Biochemist: A tyrosine juts from a loop of our target, a Flavobacteriaceae protein containing a co-chaperone DjlA N-terminal domain. The binder is a nanobody, numbered sequentially rather than by an antibody scheme.

Target: MSDFKTTWTQKELSAYLLLYCANVDYIESEEEVEMIRAKVDPAEYKSIHKEFEHDNDYQSIQKIQAAVERLGLSKTHIDIMIAEMKALFVADGEFDATEHALFNGIKKLLEEQ

Starting binder: QVQLQESGGGLVQAGGSLRLSCAASERLSSLRNVGWFRQAPGREREFLAQIKISSGRTYYAESVKDRTTISRDNAKNTVYLEMNNLNADDTGIYFCAAKELNPDRSFLLIEYWGQGTQVTVSS

The two are predicted to dock like this:
């Protein structure tokens, strides 16, 4: 990809973001997978998951930032996404210092748009 | 910049054990996690085990969890993979990988991969 444009809906952006959060480790829990599957329909999940699998970390962050800007999400929608992201980070039972740093970094990216 | 170097591969007997090392060029405490993967000829790369550096918590692929141990030695900046009861299906190239929080504002994680070490299990 030479740029980071997406055609994502708000639901697809949310699913992609949660996939990113779940995959900061090399293995994701069943709870995390179920939380992501609840955001979109099965066809949307398959499409977003396939796109995520092809993206590296830099591409993922750039796509998320571009989608937030393009969609012009309200503060209410941003707050909902942040709450879902936090719930996903705590789903495996630990919220350690590195998870806090990642959460705060992503939160800042979402709020600065 | 983190460099990862695997060692400890080679020819091992079926039923035996392997112990691989992944030496990091920087302190392990700068890394979020370290994982081990392998790739058999003609197959996709397979996750084996992960250790979170801050907590020491370990995670294993279901297929190998009963005979595999990931561990670390912070003083040597090294992460280890030990696997017992080897068979021919364990033959492949073994890679370590690590993720680090990026202090730069352009993206959040940096991922590093070692070059891999060949493990061949003889009957």
């Amino acid at each position: 990809m030479s740029d980071f444009k997406t055609t994502w809906t708000q639901k697809e952006l949310s699913a992609y973001l949660l996939l990113y959060c779940a995959n900061v480790d090399y293995i994701e829990s069943e709870e995390e997978v179920e939380m992501i599957r609840a955001k979109v329909d099965p066809a949307e999940y398959k499409s977003i998951h396939k796109e995520f699998e092809h993206d590296n970390d830099y591409q993922s962050i750039q796509k998320i930032q571009a989608a937030v800007e393009r969609l012009g999400l309200s503060k209410t929608h941003i707050d909902i996404m942040i709450a879902e992201m936090k719930a996903l980070f705590v789903a495996d039972g630990e919220f350690d210092a590195t998870e806090h740093a990642l959460f705060n970094g992503i939160k800042k990216l979402l709020e600065e748009q | 910049q983190v460099q990862l170097q695997e060692s400890g591969g080679g020819l091992v007997q079926a039923g035996g054990s392997l112990r691989l090392s992944c030496a990091a060029s920087e302190r392990l405490s700068s890394l979020r996690n370290v994982g081990w993967f392998r790739q058999a000829p003609g197959r996709e790369r397979e996750f084996l085990a992960q250790i979170k550096i801050s907590s020491g918590r370990t995670y294993y692929a279901e297929s190998v969890k009963d005979r595999t141990t990931i561990s670390r030695d912070n003083a040597k900046n090294t992460v280890y993979l030990e696997m017992n009861n080897l068979n021919a299906d364990d033959t492949g190239i073994y890679f370590c990988a690590a993720k680090e929080l990026n202090p730069d504002r352009s993206f959040l994680l940096i991922e590093y991969w070692g070059q891999g070490t060949q493990v061949t299990v003889s009957s």

What surrounds that tyrosine?

Structural biologist: The target's Tyr26 lies against the binder's Asn33, Phe37, Phe47 and Lys99. All structures and outcomes here come from computed models of the interface, not measurements. Each trial is compared with the template, the best design so far. Swapped residues are always the binder's, and the partners they touch are the target's.

Biochemist: In CDR3, Phe107 and Leu108 both rest on the target's Ile61. Weaker or stronger with tyrosine in place of Phe107 and glutamate in place of Leu108?

Structural biologist: Neither, by prediction, so the template stays. Tyr107 touches the target's Ile61, Gly105, Ile106 and Leu109, and its backbone hydrogen-bonds to Tyr20, but Glu108 makes little contact. A gain and a loss may cancel.

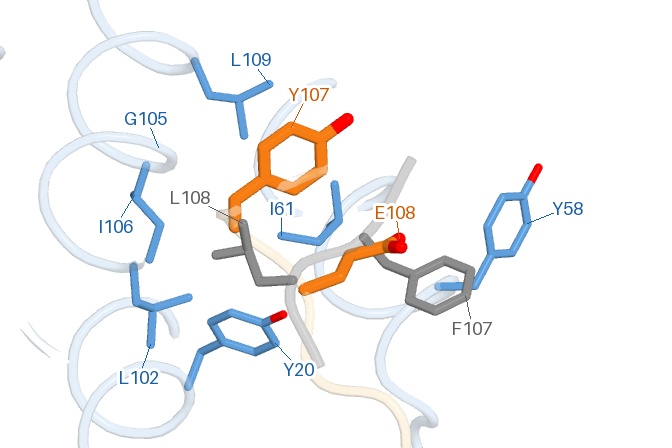
Tyr107 and Glu108 near target Tyr20 and Ile61, with old side chains gray, new ones orange and target residues blue. Here and below, any dashes link polar atoms that lie close in one sampled model; only those that persist from model to model count as bonds in the text.

Biochemist: Ser55 in CDR2 grazes Glu94, while the binder's Leu109 contacts Val24 and Leu102, its backbone bonding to Asp57. What's the verdict on lysine in place of Ser55 and asparagine in place of Leu109?

Structural biologist: Unfavorable: weaker predicted binding, with no reliable pose. Asparagine may be too polar for that hydrophobic patch, though lysine could share the blame.

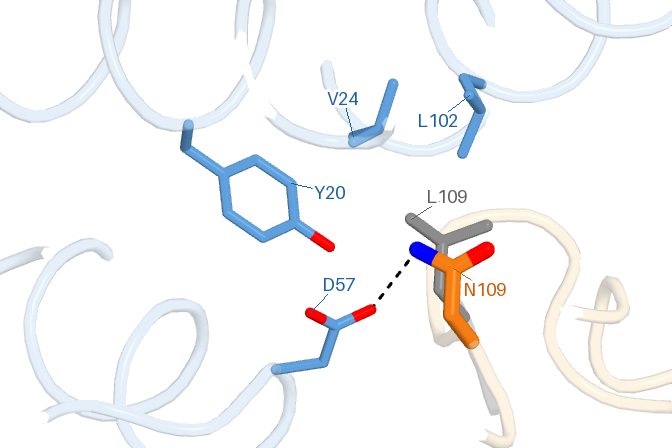
Asparagine at binder position 109, with target Val24, Asp57 and Leu102.

Biochemist: Arg32 in CDR1 forms salt bridges with Asp25 and Glu99, Ser106 has no steady partner, and Leu108 touches Ile61. Take tryptophan in place of Arg32, asparagine in place of Ser106 and arginine in place of Leu108. Is binding poorer, as my colleague thinks?

Structural biologist: Yes, the prediction agrees. The pose is uncertain, so contacts cannot say which swap is responsible.

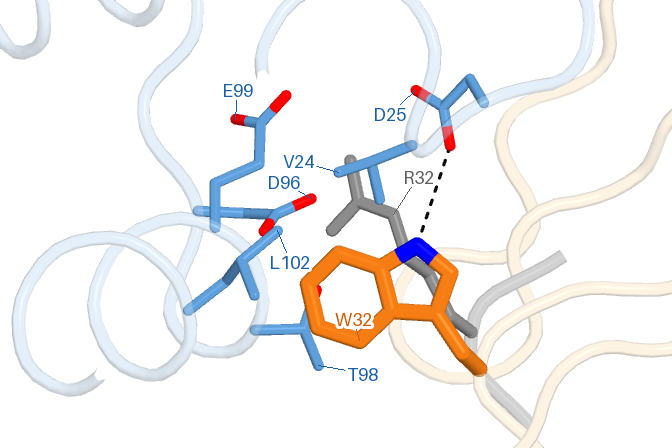
Tryptophan in place of Arg32, with target Asp25 and Glu99.

Biochemist: Ser55 skims Glu94, Tyr59 touches Ile27, and Lys99 lies along Tyr26, bonding to the backbone of Asn23 and Val24. Assume alanine in place of Ser55, methionine in place of Tyr59 and tyrosine in place of Lys99. Does binding drop?

Structural biologist: Yes, it is predicted to drop, and no dependable pose emerges. Perhaps tyrosine cannot reproduce lysine's bonds to the target backbone.

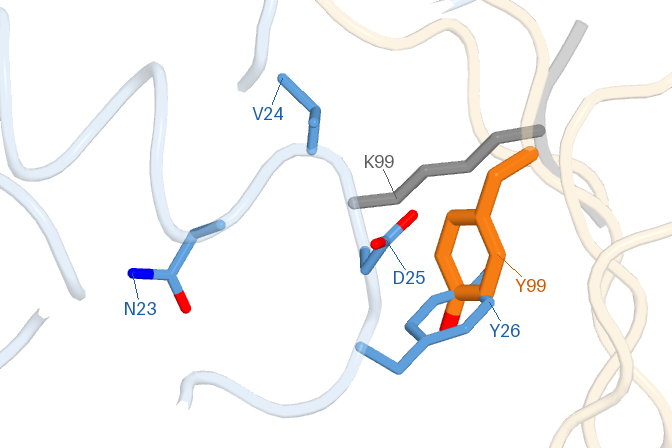
Tyrosine in place of Lys99, with target Asn23, Val24 and Tyr26.

Biochemist: The binder's Leu108 sits on Ile61, and its Leu109 on Val24 and Leu102. Weaker or stronger with isoleucine in place of each?

Structural biologist: Weaker, as modelled, with the placement unresolved. Isoleucine is similarly hydrophobic, so its branching next to the backbone may be the problem.

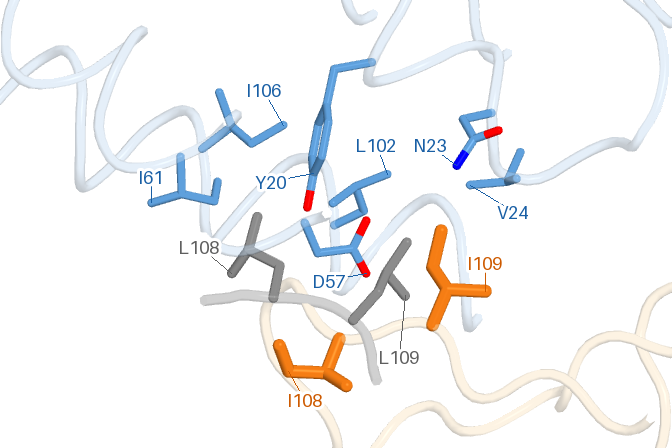
Isoleucines at binder positions 108 and 109, with target Val24 and Ile61.

Biochemist: Return to the pair resting on Ile61. What's the verdict on tyrosine in place of both Phe107 and Leu108?

Structural biologist: Favorable: stronger predicted binding, and both swaps enter the template. Tyr107 repeats its contacts from the first trial, while Tyr108 lies against Asp57, Tyr58 and Ile61. Only position 108 differs from that trial, suggesting that an uncharged ring suits this spot better than a carboxylate beside Asp57.

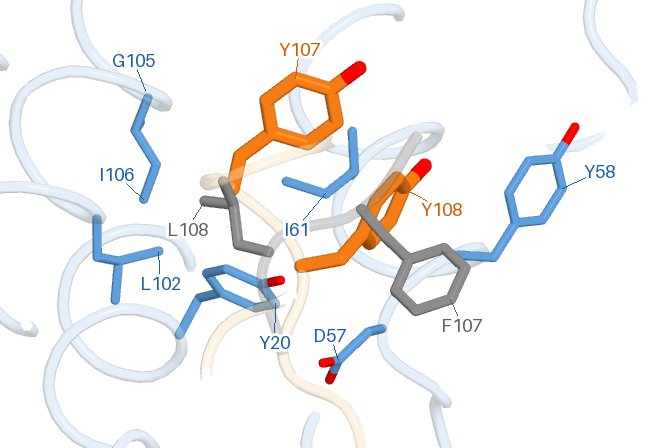
Tyrosines at binder positions 107 and 108, with target Asp57, Tyr58 and Ile61.

Biochemist: Those tyrosines now cover the helices around Ile61. With glutamate in place of Tyr107 and lysine in place of Tyr108, my colleague expects poorer binding. Do you?

Structural biologist: Yes, predicted binding is far weaker. No pose is trustworthy, but charged side chains probably cover this largely nonpolar surface badly.

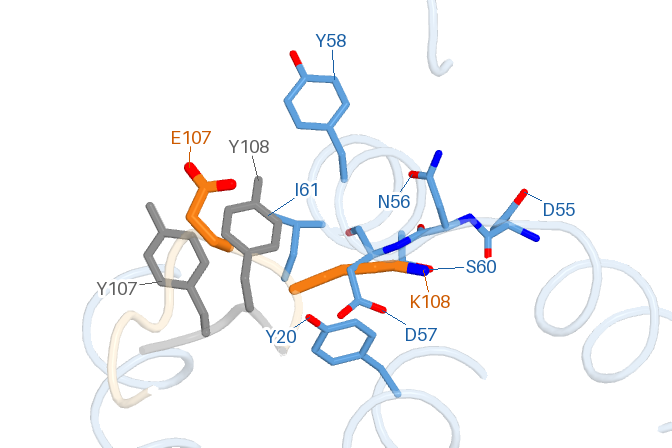
Glu107 and Lys108 in the binder, with target Asp57, Tyr58 and Ile61.

Biochemist: Asn33 bonds to Asp25 and the Val24 backbone, Tyr108 meets Tyr58, and the binder's Leu109 touches Val24. Assume glycine in place of Asn33 and tryptophan in place of the other two. Would binding fall?

Structural biologist: Yes, a fall is predicted, without a settled pose. Glycine cannot make side-chain hydrogen bonds, and the tryptophans may be too bulky.

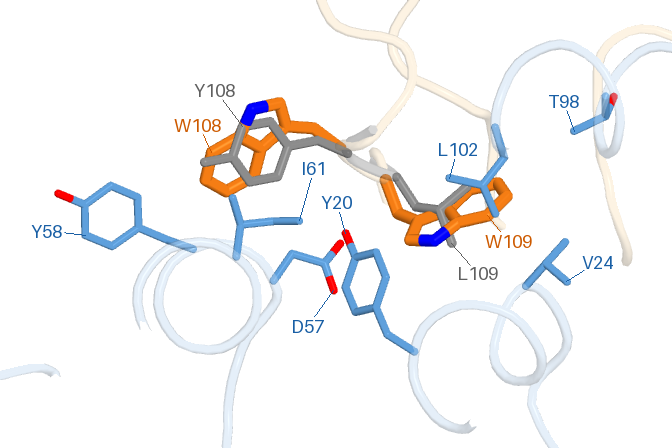
Tryptophans at binder positions 108 and 109, with target Val24 and Tyr58.

Biochemist: Arg32 now pairs with Asp25, Asp96 and Glu99, and Lys52 in CDR2 with Asp25 and Glu94. Weaker or stronger with histidine in place of Arg32 and arginine in place of Lys52?

Structural biologist: Far stronger, by prediction, and both are carried forward. Arg52 forms salt bridges with Asp25, Asp92, Glu94, Asp96 and Glu99, while His32 touches Val24 and Thr98 and hydrogen-bonds to Asp25. Arginine's broad guanidinium group may serve this acidic cluster best from position 52, though neither swap is tested alone.

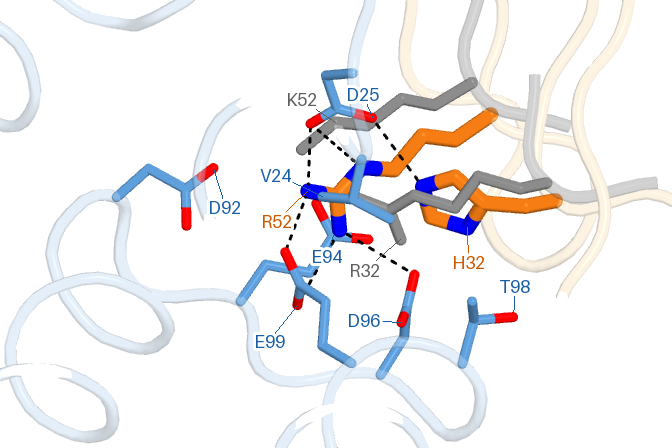
His32 and Arg52 in the binder, with target Asp25, Asp92, Glu94, Asp96 and Glu99.

Biochemist: Tyr108 contacts Asp57, Tyr58 and Ile61, Ile110 has no lasting partner, and Glu111 bonds to Tyr26. What's the verdict on leucine in place of both Tyr108 and Glu111, with threonine in place of Ile110?

Structural biologist: Favorable: computed binding is stronger, making this the template. Leu108 retains Asp57 and Ile61, Leu111 lies against Tyr26, and Thr110 hydrogen-bonds to Asp57, which loses its bond to the binder's Leu109 backbone. The binder's His32 and Asn33 trade bonds to Asp25 for bonds to the Val24 backbone and Tyr26, respectively. The new hydroxyl and nonpolar cover for Tyr26 may both help.

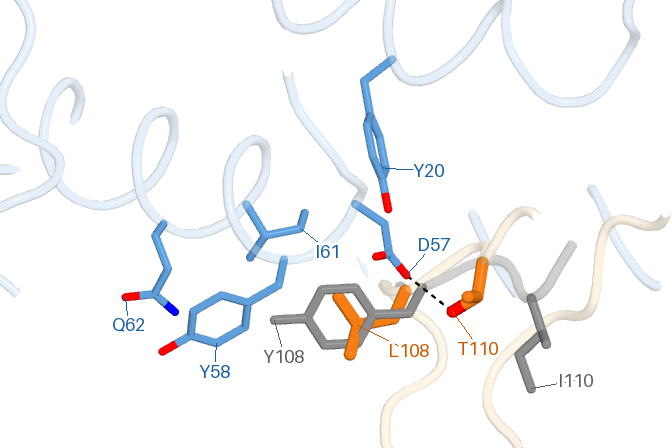
Leu108 and Thr110 in the binder, with target Asp57 and Ile61.

Biochemist: Gly35 in CDR1 just brushes Tyr26, and Tyr107 spans Ile61, Gly105 and Ile106. Would histidine in place of Gly35 and phenylalanine in place of Tyr107 weaken binding, as my colleague suspects?

Structural biologist: Yes, greatly, in the prediction, and the pose is unclear. Histidine may crowd Tyr26, although the missing hydroxyl at 107 could also matter.

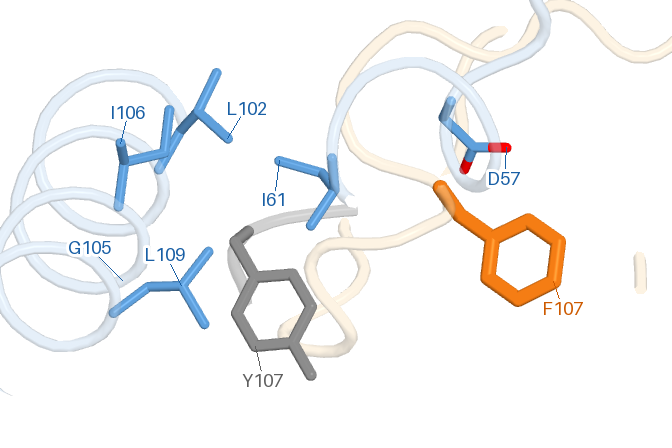
Phenylalanine in place of Tyr107, with target Ile61, Gly105 and Ile106.

Biochemist: Ser54 hardly reaches Asp96, and Tyr59 now hydrogen-bonds to Glu94. Assume phenylalanine in place of each. Is a drop expected?

Structural biologist: Yes, a large one is predicted. Phe54 gains contact with the target's Asp96 and Ala97, but Phe59 cannot bond to Glu94, and the binder's Ser55 lets go of it too. This acidic loop seems to prefer hydroxyls to bare rings.

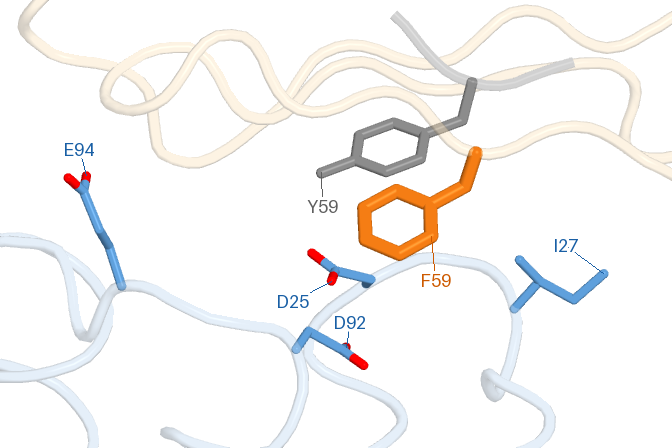
Phenylalanine in place of Tyr59, with target Ile27, Asp92 and Glu94.

Biochemist: Ser55 bonds to Glu94, the binder's Leu109 meets Val24 and Tyr20, and Leu111 covers Tyr26. Weaker or stronger with tyrosine in place of Ser55, valine in place of Leu109 and tryptophan in place of Leu111?

Structural biologist: Far weaker, as computed, with no firm pose to inspect. The rings may be too large, or valine the wrong shape.

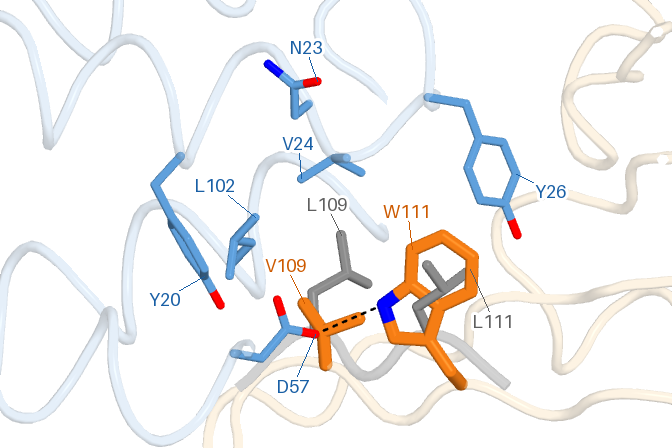
Val109 and Trp111 in the binder, with target Val24 and Tyr26.

Biochemist: Arg52 engages the acidic cluster, Arg57 pairs with Glu94, and Tyr107 lies across Ile61 and Ile106. What's the verdict on histidine in place of Arg52, tyrosine in place of Arg57 and phenylalanine in place of Tyr107?

Structural biologist: Unfavorable: much weaker predicted binding. The geometry is uncertain, but removing positive charge opposite those acids is a plausible cause.

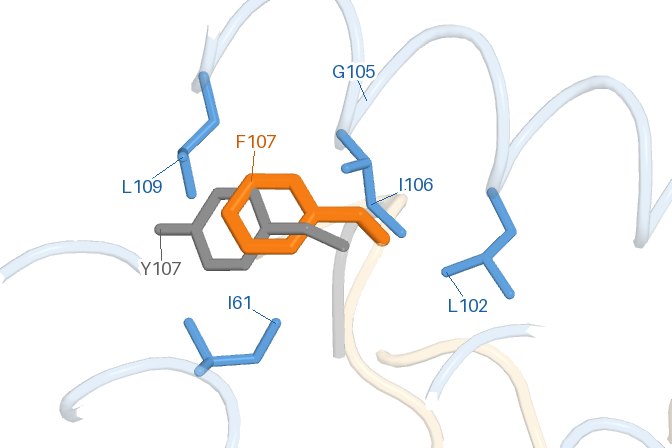
Phenylalanine at binder position 107, with target Ile61, Leu102 and Ile106.

Biochemist: Ser55 holds Glu94, while Tyr107 and Leu108 share Ile61. Take alanine in place of Ser55, threonine in place of Tyr107 and glutamine in place of Leu108. My colleague expects poorer binding; your opinion?

Structural biologist: Far poorer, the prediction says. Ala55 loses the hydrogen bond, Thr107 no longer reaches the target's Leu109, and Gln108 keeps Asp57 but leaves Ile61. Thinner hydrophobic coverage probably contributes.

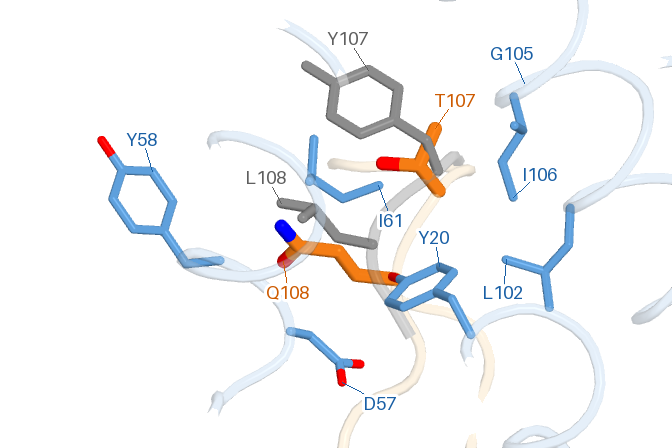
Thr107 and Gln108 in the binder, with target Asp57, Ile61 and Ile106.

Biochemist: Arg52 bridges the acids, and the binder's Leu109 touches Val24, its backbone bonding to Tyr20. Assume lysine in place of Arg52 and isoleucine in place of Leu109. Does binding drop?

Structural biologist: Yes, it is predicted to drop sharply. Lys52 keeps Asp25, Asp96 and Glu99 but misses Asp92 and Glu94, while Ile109 contacts Tyr20, Val24 and Leu102, its backbone bonding to Asp57. Charge alone may not replace arginine's reach, though isoleucine here also features in an earlier loss.

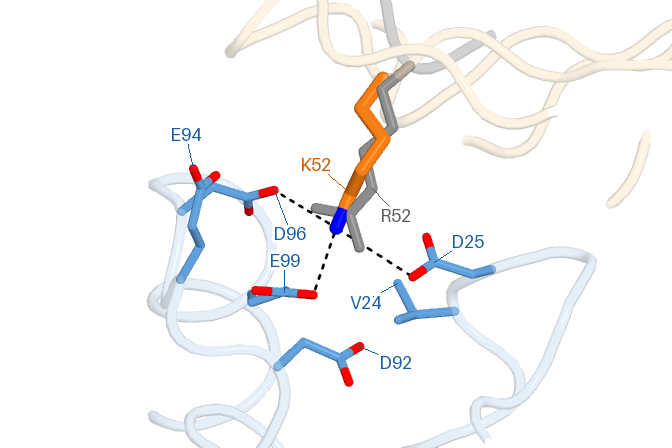
Lysine in place of Arg52, with target Asp25, Asp92 and Glu94.

Biochemist: Gln50 bonds to Asp25 and the Tyr26 backbone, Arg52 faces the acids, and Ala98's backbone bonds to Tyr26. Weaker or stronger with valine in place of both Gln50 and Ala98, and asparagine in place of Arg52?

Structural biologist: Much weaker, as modelled, with no convincing pose. Losing the charge and hydrogen bonds around Asp25 is a likely reason.

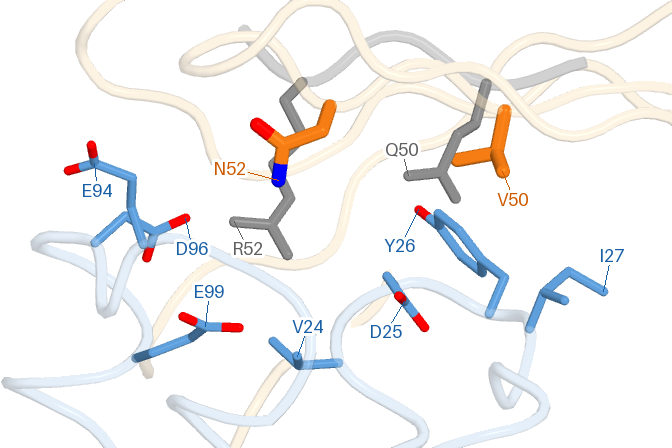
Val50 and Asn52 in the binder, with target Asp25, Tyr26 and Glu94.

Biochemist: Which design comes out best?

Structural biologist: The template carrying His32, Arg52, Tyr107, Thr110 and Leu111, with position 108 back at leucine. It is predicted to bind far better than the start, and its interface is modelled with confidence.

Final binder: QVQLQESGGGLVQAGGSLRLSCAASERLSSLHNVGWFRQAPGREREFLAQIRISSGRTYYAESVKDRTTISRDNAKNTVYLEMNNLNADDTGIYFCAAKELNPDRSYLLTLYWGQGTQVTVSS

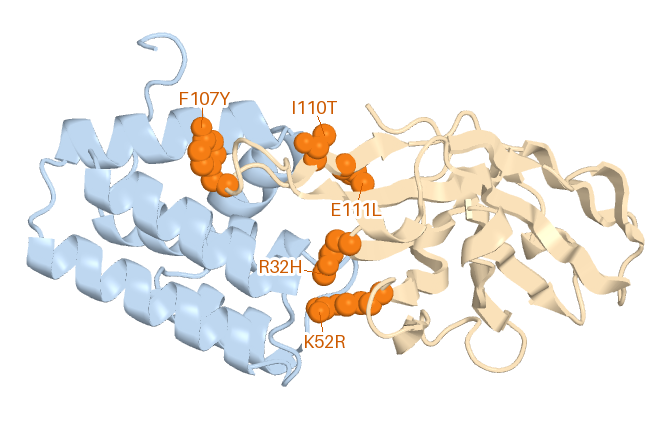
The final complex, with the target pale blue, the binder pale orange and side chains that differ from the start as orange spheres.

Biochemist: So what does this target want from a binder?

Structural biologist: At the target's acidic cluster, the predictions favor arginine at binder position 52, introduced together with histidine at 32. The binder's Gln50 bonds to Asp25, while its Arg57 and the hydroxyls of Ser55 and Tyr59 hold Glu94.

Around the target's Tyr26, they favor a close enclosure from the binder's Phe37, Phe47, Lys99 and Leu111, with hydrogen bonds from Asn33 and the CDR3 backbone. Against the helices, they favor tyrosine at binder position 107, leucine or tyrosine at 108, leucine at 109 and threonine at 110.

Designs fare worse when they strip arginines or hydroxyls from CDR2, add bulk around Tyr26, make both 107 and 108 polar and nonaromatic, or replace the binder's Leu109. Those swaps all come in combinations, so each warning is an inference.